Client: My target is YajC, a Sec translocon accessory subunit from a Gemmatimonadota bacterium: MIAIVFIFYFLLIRPQRKEQKRQQEMIQNIRTGDEVVTSGGIVGEVIRADPDRLIIRTAGESKIAVERIRVSRKIEVGEKQR

My starting antibody Fv is: VH: QVQLVQSGAEVKKPGASVKLSCKASGYTFLRYDIHWVRQAPGQSLEWLGWIKPRNGNTQYSQKFQDRVTITRDTSARTSYMELSSLRSGDTAVYFCARIDVGDGKYILDYWGKGTLVTVSS VL: DIQMTQSPDSLAVSLGERATINCKSSQSLDLSQFGLTFLAWYQQKPGQPPKVLIYWPGKRASGVPDRFSASGSGTDFTLTISSLQAADVAVYYCHQSWTSRHTFGQGTKVEIK

Modelled complex:
């Protein structure tokens, strides 16, 4: 019984907490010039990075404000964009 | 110290192509986009395009988009600009410059010395 | 593409006098709710590449003397040299970055009268 709880912690809970930390660190480190993908799938370049929101320039030259927490990922160095 | 070192002067005939290079040093090459700008003798600056070193994405001037190709080699920290179907009106000094976008400023803060391209029959 | 029109094309000013250069864009360059204006001023001396002077809002680049200032908003922008010096003889360009396809003005040549 006790060993099963420890197994669930290492297999299920610990990986989830690591991913949440990684996501939070990514969001906090977004800066001007980064390319990002939002939760809704909008892709853009960060042209201003405020503590609570970003201004993103999209492919159509639209400039939109997005909550910082709503960014799902940064497009990494060398990552192909589809 | 930031430097953009450009290739040497070129003389070309009409109809030919030219490929110029711009080697970057003194900064993280992948963090700054490279712009290409030309200037014919006694004329104004003309913006040609930019490249993002991170992924190779480009944007070109509408005037030149059919003839200009901008590329980069990340391992060589070098951007290239190729202009095809040359004509006498393409005689100019061709500059590369990096852009600083920090805090929403968009300034070309470091420039190469430029490469003279002369197109003559 | 955004057109950038400078005036005058050339300007002769006595040493110590004020030089004023105007730049007009074909559309607004302001994202005013966020304090951004996508306009910059460059100086180019003969045989040299351009050098950035001022970007918005009226921010002088490092090493640019206080005699250079800029104002304007929307579509109308002004560069001012409050007391012209011999070292200020150059061509001055405005530049827009509102769109991903950038544009320079045609330039204003400043000479000593």
């Amino acid at each position: 019984m006790i060993a099963i709880v420890f197994i669930f912690y290492f297999l299920l809970i610990r990986p989830q907490r690591k991913e949440q930390k990684r996501q939070q660190e990514m969001i906090q480190n977004i800066r001007t010039g980064d390319e990002v993908v939002t939760s809704g799938g909008i892709v853009g370049e960060v042209i201003r990075a405020d503590p609570d929101r970003l201004i993103i320039r999209t492919a159509g030259e639209s400039k939109i404000a997005v909550e910082r927490i709503r960014v799902s990922r940064k497009i990494e160095v060398g990552e192909k964009q589809r | 110290q930031v430097q953009l070192v450009q290739s040497g002067a070129e003389v070309k005939k009409p109809g030919a192509s030219v490929k110029l290079s711009c080697k970057a040093s003194g900064y993280t090459f992948l963090r700054y986009d490279i712009h290409w700008v030309r200037q014919a003798p006694g004329q104004s600056l003309e913006w040609l395009g930019w490249i993002k070193p991170r992924n190779g994405n480009t944007q070109y001037s509408q005037k030149f988009q059919d003839r200009v190709t901008i590329t980069r080699d990340t391992s060589a920290r070098t951007s290239y600009m190729e202009l095809s179907s040359l004509r006498s009106g393409d005689t100019a000094v061709y500059f590369c410059a990096r852009i600083d976008v920090g805090d929403g400023k968009y300034i070309l803060d470091y420039w190469g010395k430029g490469t003279l391209v002369t197109v003559s029959s | 593409d955004i057109q950038m029109t400078q005036s005058p094309d050339s300007l002769a000013v006595s040493l110590g006098e004020r030089a004023t250069i105007n730049c007009k864009s074909s559309q607004s360059l302001d994202l005013s709710q966020f304090g951004l204006t996508f306009l910059a001023w460059y100086q180019q001396k003969p045989g040299q590449p351009p050098k950035v002077l001022i970007y918005w809002p009226g921010k002088r680049a490092s090493g640019v003397p206080d005699r250079f200032s800029a104002s304007g908003s929307g579509t109308d922008f002004t560069l001012t040299i409050s007391s012209l010096q011999a070292a200020d003889v150059a061509v001055y360009y405005c530049h827009q970055s509102w769109t991903s396809r950038h544009t320079f003005g045609q330039g204003t040549k400043v000479e000593i009268k």

How does it sit?

Consultant: The structures and binding outcomes here are computed estimates, and none has been measured. Antibody residues are marked HC (heavy chain) or LC (light chain) and numbered sequentially along each; unmarked residues are the target's. The HC loops meet Thr32, Glu35, Glu45 and Ile47, while the LC loops cover Arg48, Ile55, Arg57, Glu61 and Lys63.

Client: HC Arg31 faces the target's Arg31, and LC Ser97 makes a backbone hydrogen bond to Arg57. Would HC Arg31→Ile with LC Ser97→Pro tighten or loosen the grip?

Consultant: Loosen it, by prediction. Proline keeps the bond, but isoleucine only grazes Arg31, and HC Arg54 now approaches that charge. One repulsion may simply replace another.

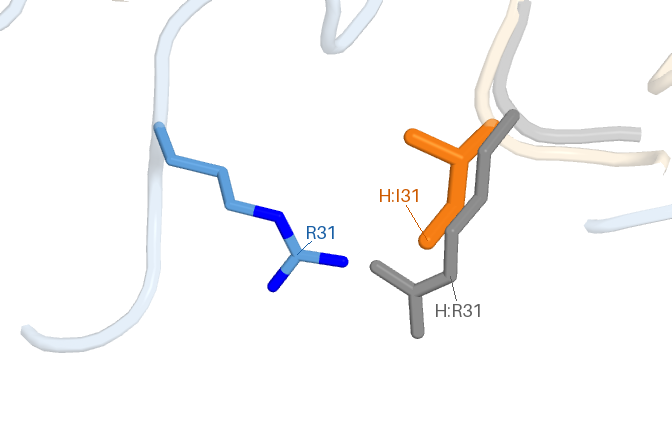
HC Arg31→Ile beside the target's Arg31, with the old side chain gray, the new one orange and target residues blue. Dashes in these pictures mark polar contacts in a single prediction; only those that persist from model to model count as bonds in the text.

Client: HC Tyr106 hydrogen-bonds to Glu45 and rests on Ile47 and Arg57; LC Ser100 hydrogen-bonds to Glu61. Any benefit from HC Tyr106→Met with LC Ser100→Thr?

Consultant: No predicted benefit, no harm. Methionine retains only Ile47, while threonine keeps the Glu61 bonds and adds packing there and on Arg57, perhaps compensating.

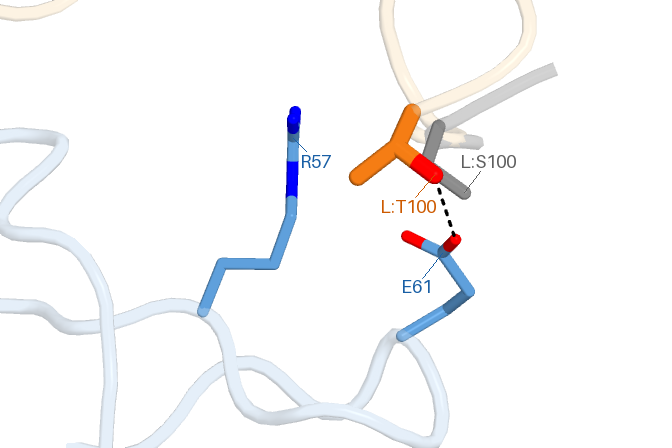
LC Ser100→Thr with Arg57 and Glu61.

Client: HC Val101 lies against Thr32. Does HC Val101→Met, with HC Arg31→Trp opposite the target's Arg31, reduce binding?

Consultant: No, it increases predicted binding. Tryptophan plausibly offers Arg31 an aromatic face in place of a repelling charge, and methionine extends to Gly33. HC Arg54 also gains a salt bridge to Asp34. This mutant becomes the best design so far.

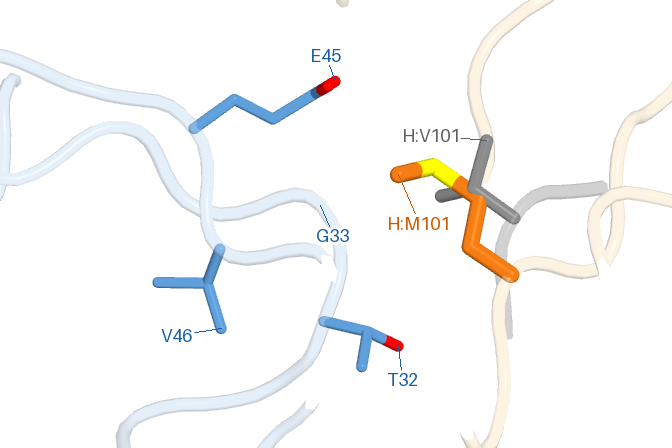
HC Val101→Met with Thr32, Gly33, Glu45 and Val46.

Client: HC Asn55 and HC Asn57 both hydrogen-bond to Glu35. Should HC Asn55→Phe with HC Asn57→Gln be avoided?

Consultant: Yes, modelled binding drops. Phenylalanine spreads over Ile75, Glu76 and Val77, but apparently cannot repay the loss of both bonds.

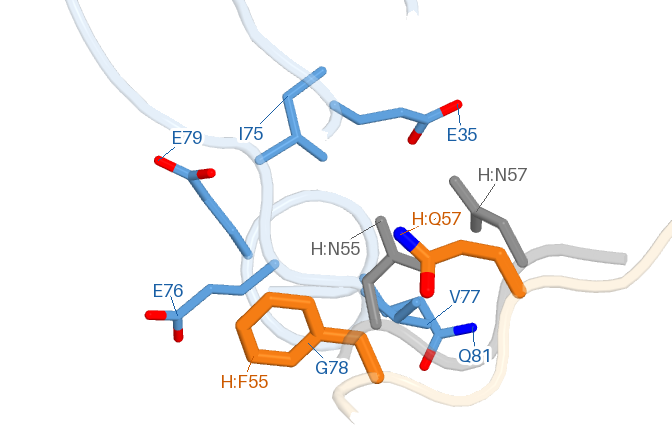
HC Asn55→Phe and HC Asn57→Gln near Glu35 and Ile75 to Val77.

Client: Will the target be bound less tightly after HC Asn55→Pro and HC Tyr106→Arg, at the partners of Glu35 and Glu45?

Consultant: Yes, less tightly in the model. Proline touches Glu35 and Ile75 without hydrogen bonding. Arginine forms a salt bridge with Glu45, but leaves Ile47 and sits near Arg57, which probably repels it.

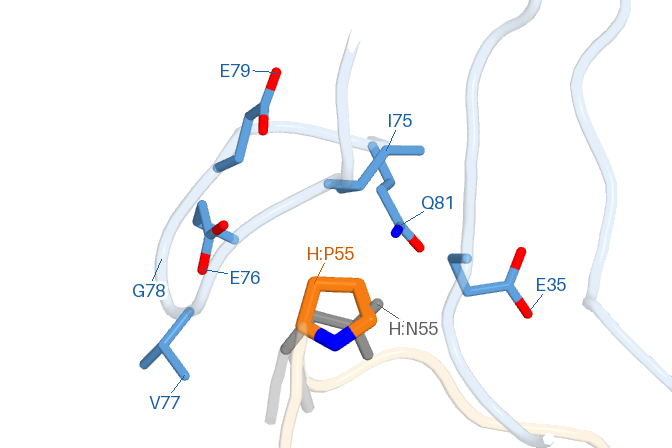
HC Asn55→Pro near Glu35 and Ile75.

Client: HC Asp103 only skims Thr32, Ile47 and Arg48. Would HC Asp103→Gln, with HC Asn55→Val beside Glu35, tighten or loosen the grip?

Consultant: Neither, the predictions suggest. Glutamine stays peripheral, and valine nestles against Ile75 and Glu76. That one bond to Glu35 seems dispensable here.

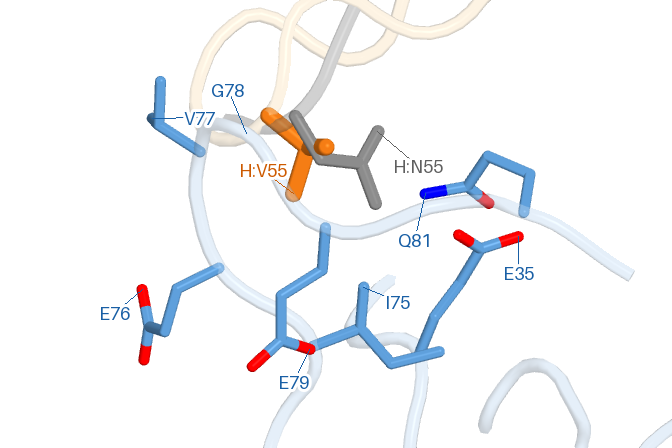
HC Asn55→Val near Glu35, Ile75 and Glu76.

Client: LC Leu36 hardly reaches Arg48 and Ile55, and LC Ser100 bonds to Glu61. Any benefit from LC Leu36→Met with LC Ser100→Arg?

Consultant: Yes, a predicted benefit. Methionine settles against Arg48. Arginine pairs with Glu61's charge and hydrogen-bonds to the backbone of Arg57 and Thr58. Longer reach may help at both sites, and this is now the best design so far.

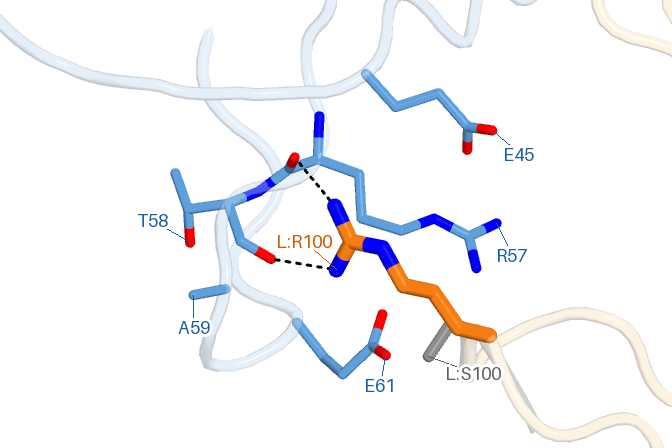
LC Ser100→Arg with Arg57, Thr58 and Glu61.

Client: HC Lys52 forms a salt bridge with Glu45, bonds to Gly33's backbone and touches Glu35. LC Thr99 contacts Arg57's and Glu61's stretch of the target. Does HC Lys52→Ile with LC Thr99→Ser reduce binding?

Consultant: Yes, it sharply reduces predicted binding. Serine trades a backbone bond to Arg57 for a bond to Glu61, while isoleucine makes no lasting contact. Removing a positive charge between two glutamates is the likelier cause.

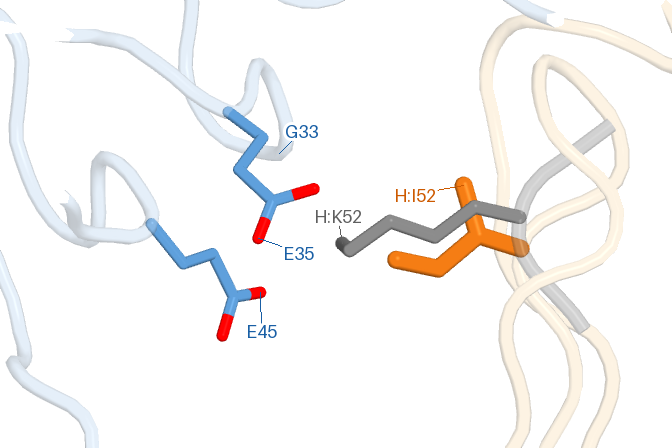
HC Lys52→Ile with Gly33, Glu35 and Glu45.

Client: HC Asp33 sits near the similarly charged Glu45, and LC Leu31 leans on Lys63. Should HC Asp33→Ala with LC Leu31→Trp be avoided?

Consultant: Yes, computed binding drops steeply. Alanine removes the apparent repulsion and tryptophan touches Ile55, Lys63 and Ile64, so the contacts explain little. The aspartate might support its own loops, or the ring might be too bulky.

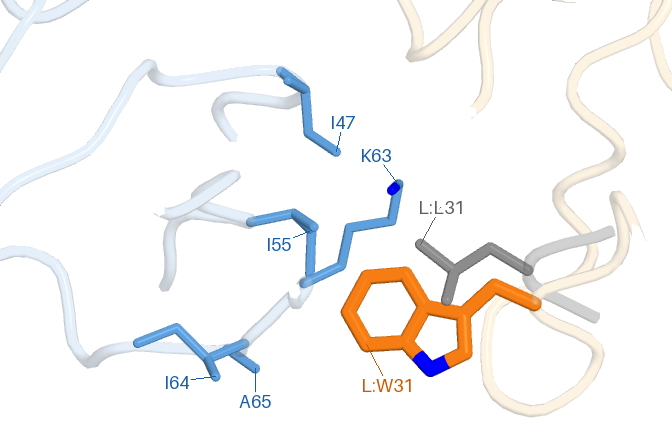
LC Leu31→Trp with Ile55, Lys63 and Ile64.

Client: HC Trp31 covers Arg31, and LC Arg100 holds Arg57, Thr58 and Glu61. Will the target be bound less tightly after HC Trp31→Arg and LC Arg100→Gly?

Consultant: Yes, less tightly, by prediction. Two arginines face each other again, and glycine keeps only a backbone bond to Glu61. Both probably cost something.

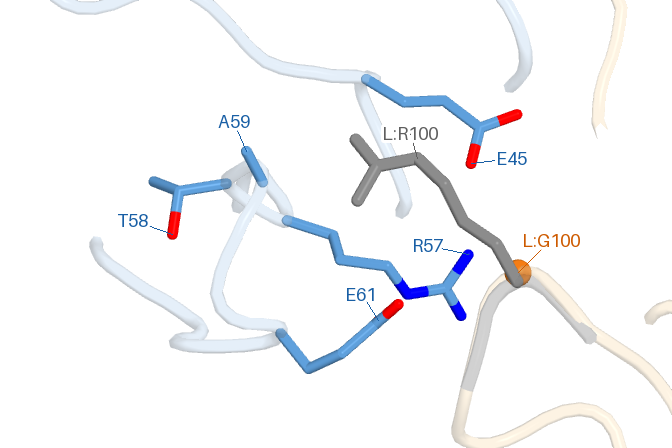
LC Arg100→Gly with Arg57, Thr58 and Glu61.

Client: HC Asn55 touches Glu35, Ile75 and Glu76, and HC Tyr106 rests on Ile47. Would HC Asn55→Asp with HC Tyr106→Arg tighten or loosen the grip?

Consultant: Loosen it, in the model. Aspartate merely brushes Val77, HC Asn57 loses its Glu35 bond, and arginine again neighbours Arg57. Each substitution seems to put a charge among its own kind.

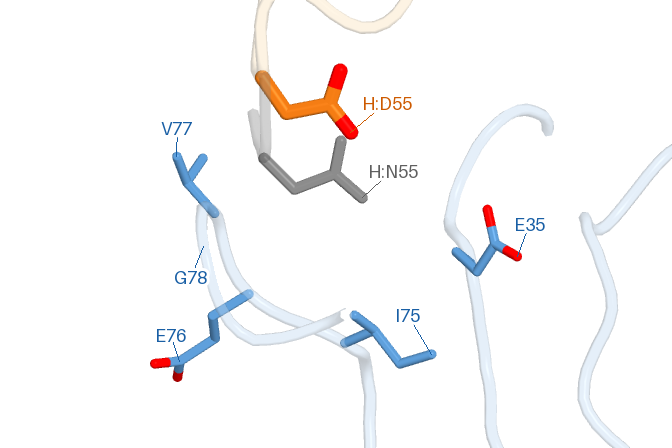
HC Asn55→Asp near Glu35, Glu76 and Val77.

Client: HC Gly104 scarcely meets Ile47, where HC Tyr106 sits. Any benefit from HC Gly104→Asp with HC Tyr106→His?

Consultant: Yes, a predicted benefit. Aspartate forms a salt bridge with Arg48, and histidine stays against Ile47 while hydrogen-bonding to its backbone. Either could be responsible, and both carry forward in the best design so far.

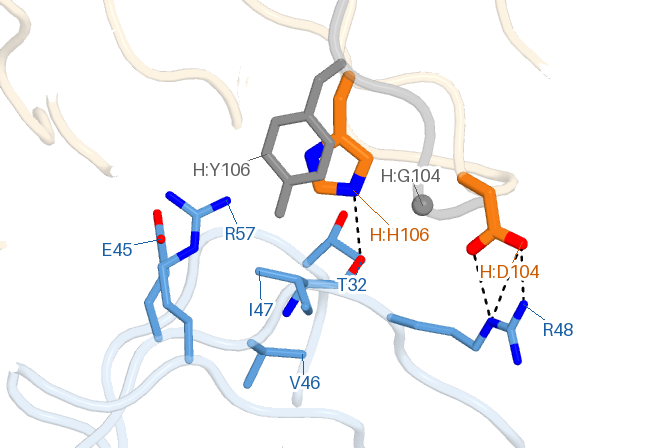
HC Gly104→Asp and HC Tyr106→His with Ile47, Arg48 and Arg57.

Client: HC Tyr32 grazes Arg31, and LC Gly35 grazes Arg48. Does HC Tyr32→Arg with LC Gly35→Arg reduce binding?

Consultant: No, predicted binding holds. Neither arginine really engages the target, which probably explains the tolerance.

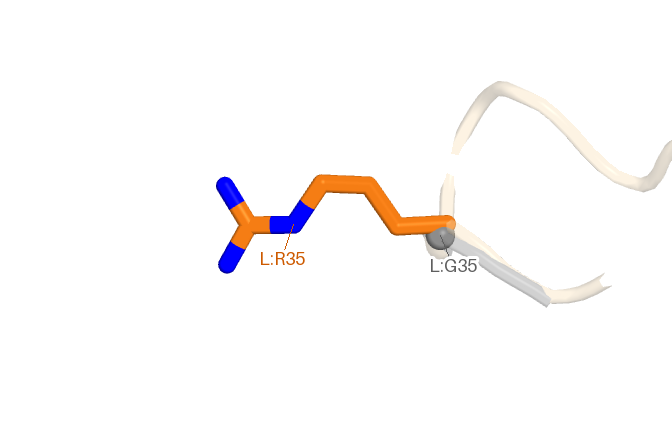
LC Gly35→Arg, with no target residue close enough to be drawn.

Client: HC Asn55 now bonds to Glu35 and Ile75's backbone. LC Phe34 makes a backbone bond to Arg48 and covers Arg53, Ile55 and Ala65. Should HC Asn55→Arg with LC Phe34→Ser be avoided?

Consultant: Yes, modelled binding drops. Arginine gains a salt bridge to Glu35, but HC Arg54 loses its own to Asp34. Serine touches only Arg48, and abandoning the ring's patch is probably costly.

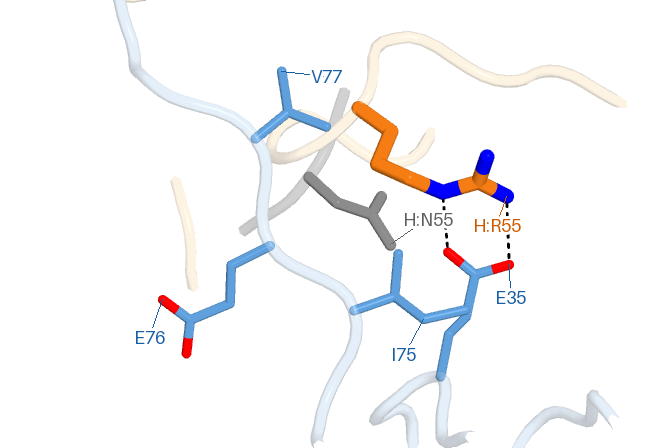
HC Asn55→Arg with Glu35, Ile75 and Val77.

Client: HC Trp31 lies on Arg31, and HC Asp104 pairs with Arg48. Will the target be bound less tightly after HC Trp31→Arg and HC Asp104→Gly?

Consultant: Yes, it is expected to be held less tightly. The like charges meet again and the salt bridge disappears, suggesting that at least one of these two arginines rewards a complementary partner.

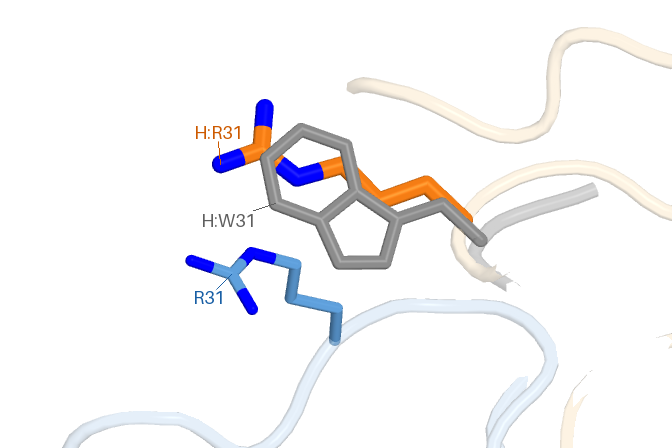
HC Trp31→Arg beside the target's Arg31.

Client: LC Phe38 sits against Ile47, and LC Ser97's backbone bonds to Arg57. Would LC Phe38→Val with LC Ser97→Tyr tighten or loosen the grip?

Consultant: Loosen it greatly, by prediction. Tyrosine keeps the bond, but valine loses touch with the target. HC Met101 also leaves Ile47, and LC Phe34 leaves Arg53. Lost packing, or crowding by tyrosine, may unsettle both chains.

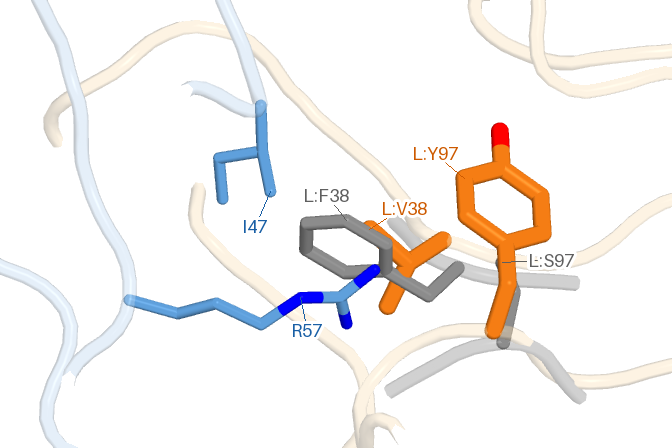
LC Phe38→Val and LC Ser97→Tyr with Ile47 and Arg57.

Client: Which design comes out best overall?

Consultant: The one carrying HC Arg31→Trp, HC Val101→Met, HC Gly104→Asp, HC Tyr106→His, LC Leu36→Met and LC Ser100→Arg. Its interface is confidently modelled, and its predicted binding is far better than the starting design's.

Its sequence is: VH: QVQLVQSGAEVKKPGASVKLSCKASGYTFLWYDIHWVRQAPGQSLEWLGWIKPRNGNTQYSQKFQDRVTITRDTSARTSYMELSSLRSGDTAVYFCARIDMGDDKHILDYWGKGTLVTVSS VL: DIQMTQSPDSLAVSLGERATINCKSSQSLDLSQFGMTFLAWYQQKPGQPPKVLIYWPGKRASGVPDRFSASGSGTDFTLTISSLQAADVAVYYCHQSWTRRHTFGQGTKVEIK

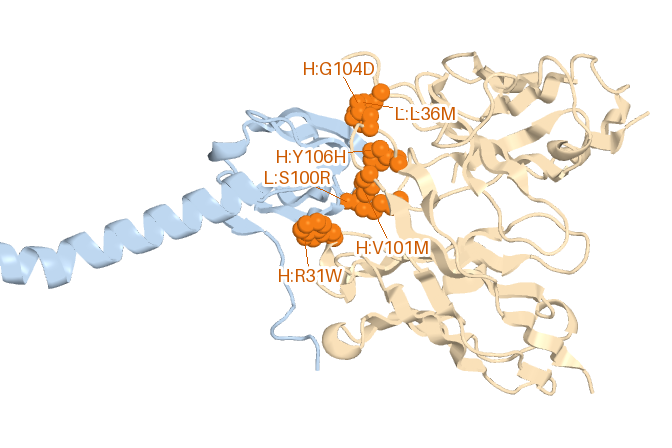
The whole final complex, with the target pale blue, the binder pale orange and side chains that differ from the start as orange spheres.

Client: So what does this target want from a binder?

Consultant: Substitutions came in pairs, so individual credit is inferred. The predictions favor matching charges locally: HC Lys52 between Glu35 and Glu45, HC Asp104 at Arg48, and LC Arg100 reaching Glu61 and the nearby backbone. They favor an aromatic HC Trp31 against Arg31, and uncharged, modestly sized residues such as HC Asn55 and HC Asn57 beside Glu35.

They also favor keeping the hydrophobic strand surface covered, with HC Met101, HC His106 and LC Phe38 around Ile47, LC Phe34 over Ile55 and Ala65, and LC Met36 alongside on Arg48.

They disfavor arginine at HC positions 31 and 106, shrinking either LC phenylalanine, and bulky rings at LC positions 31 and 97. HC Asp33 is safer kept despite its nearness to Glu45: in these predictions, removing an apparent repulsion or adding contacts does not by itself ensure tighter binding.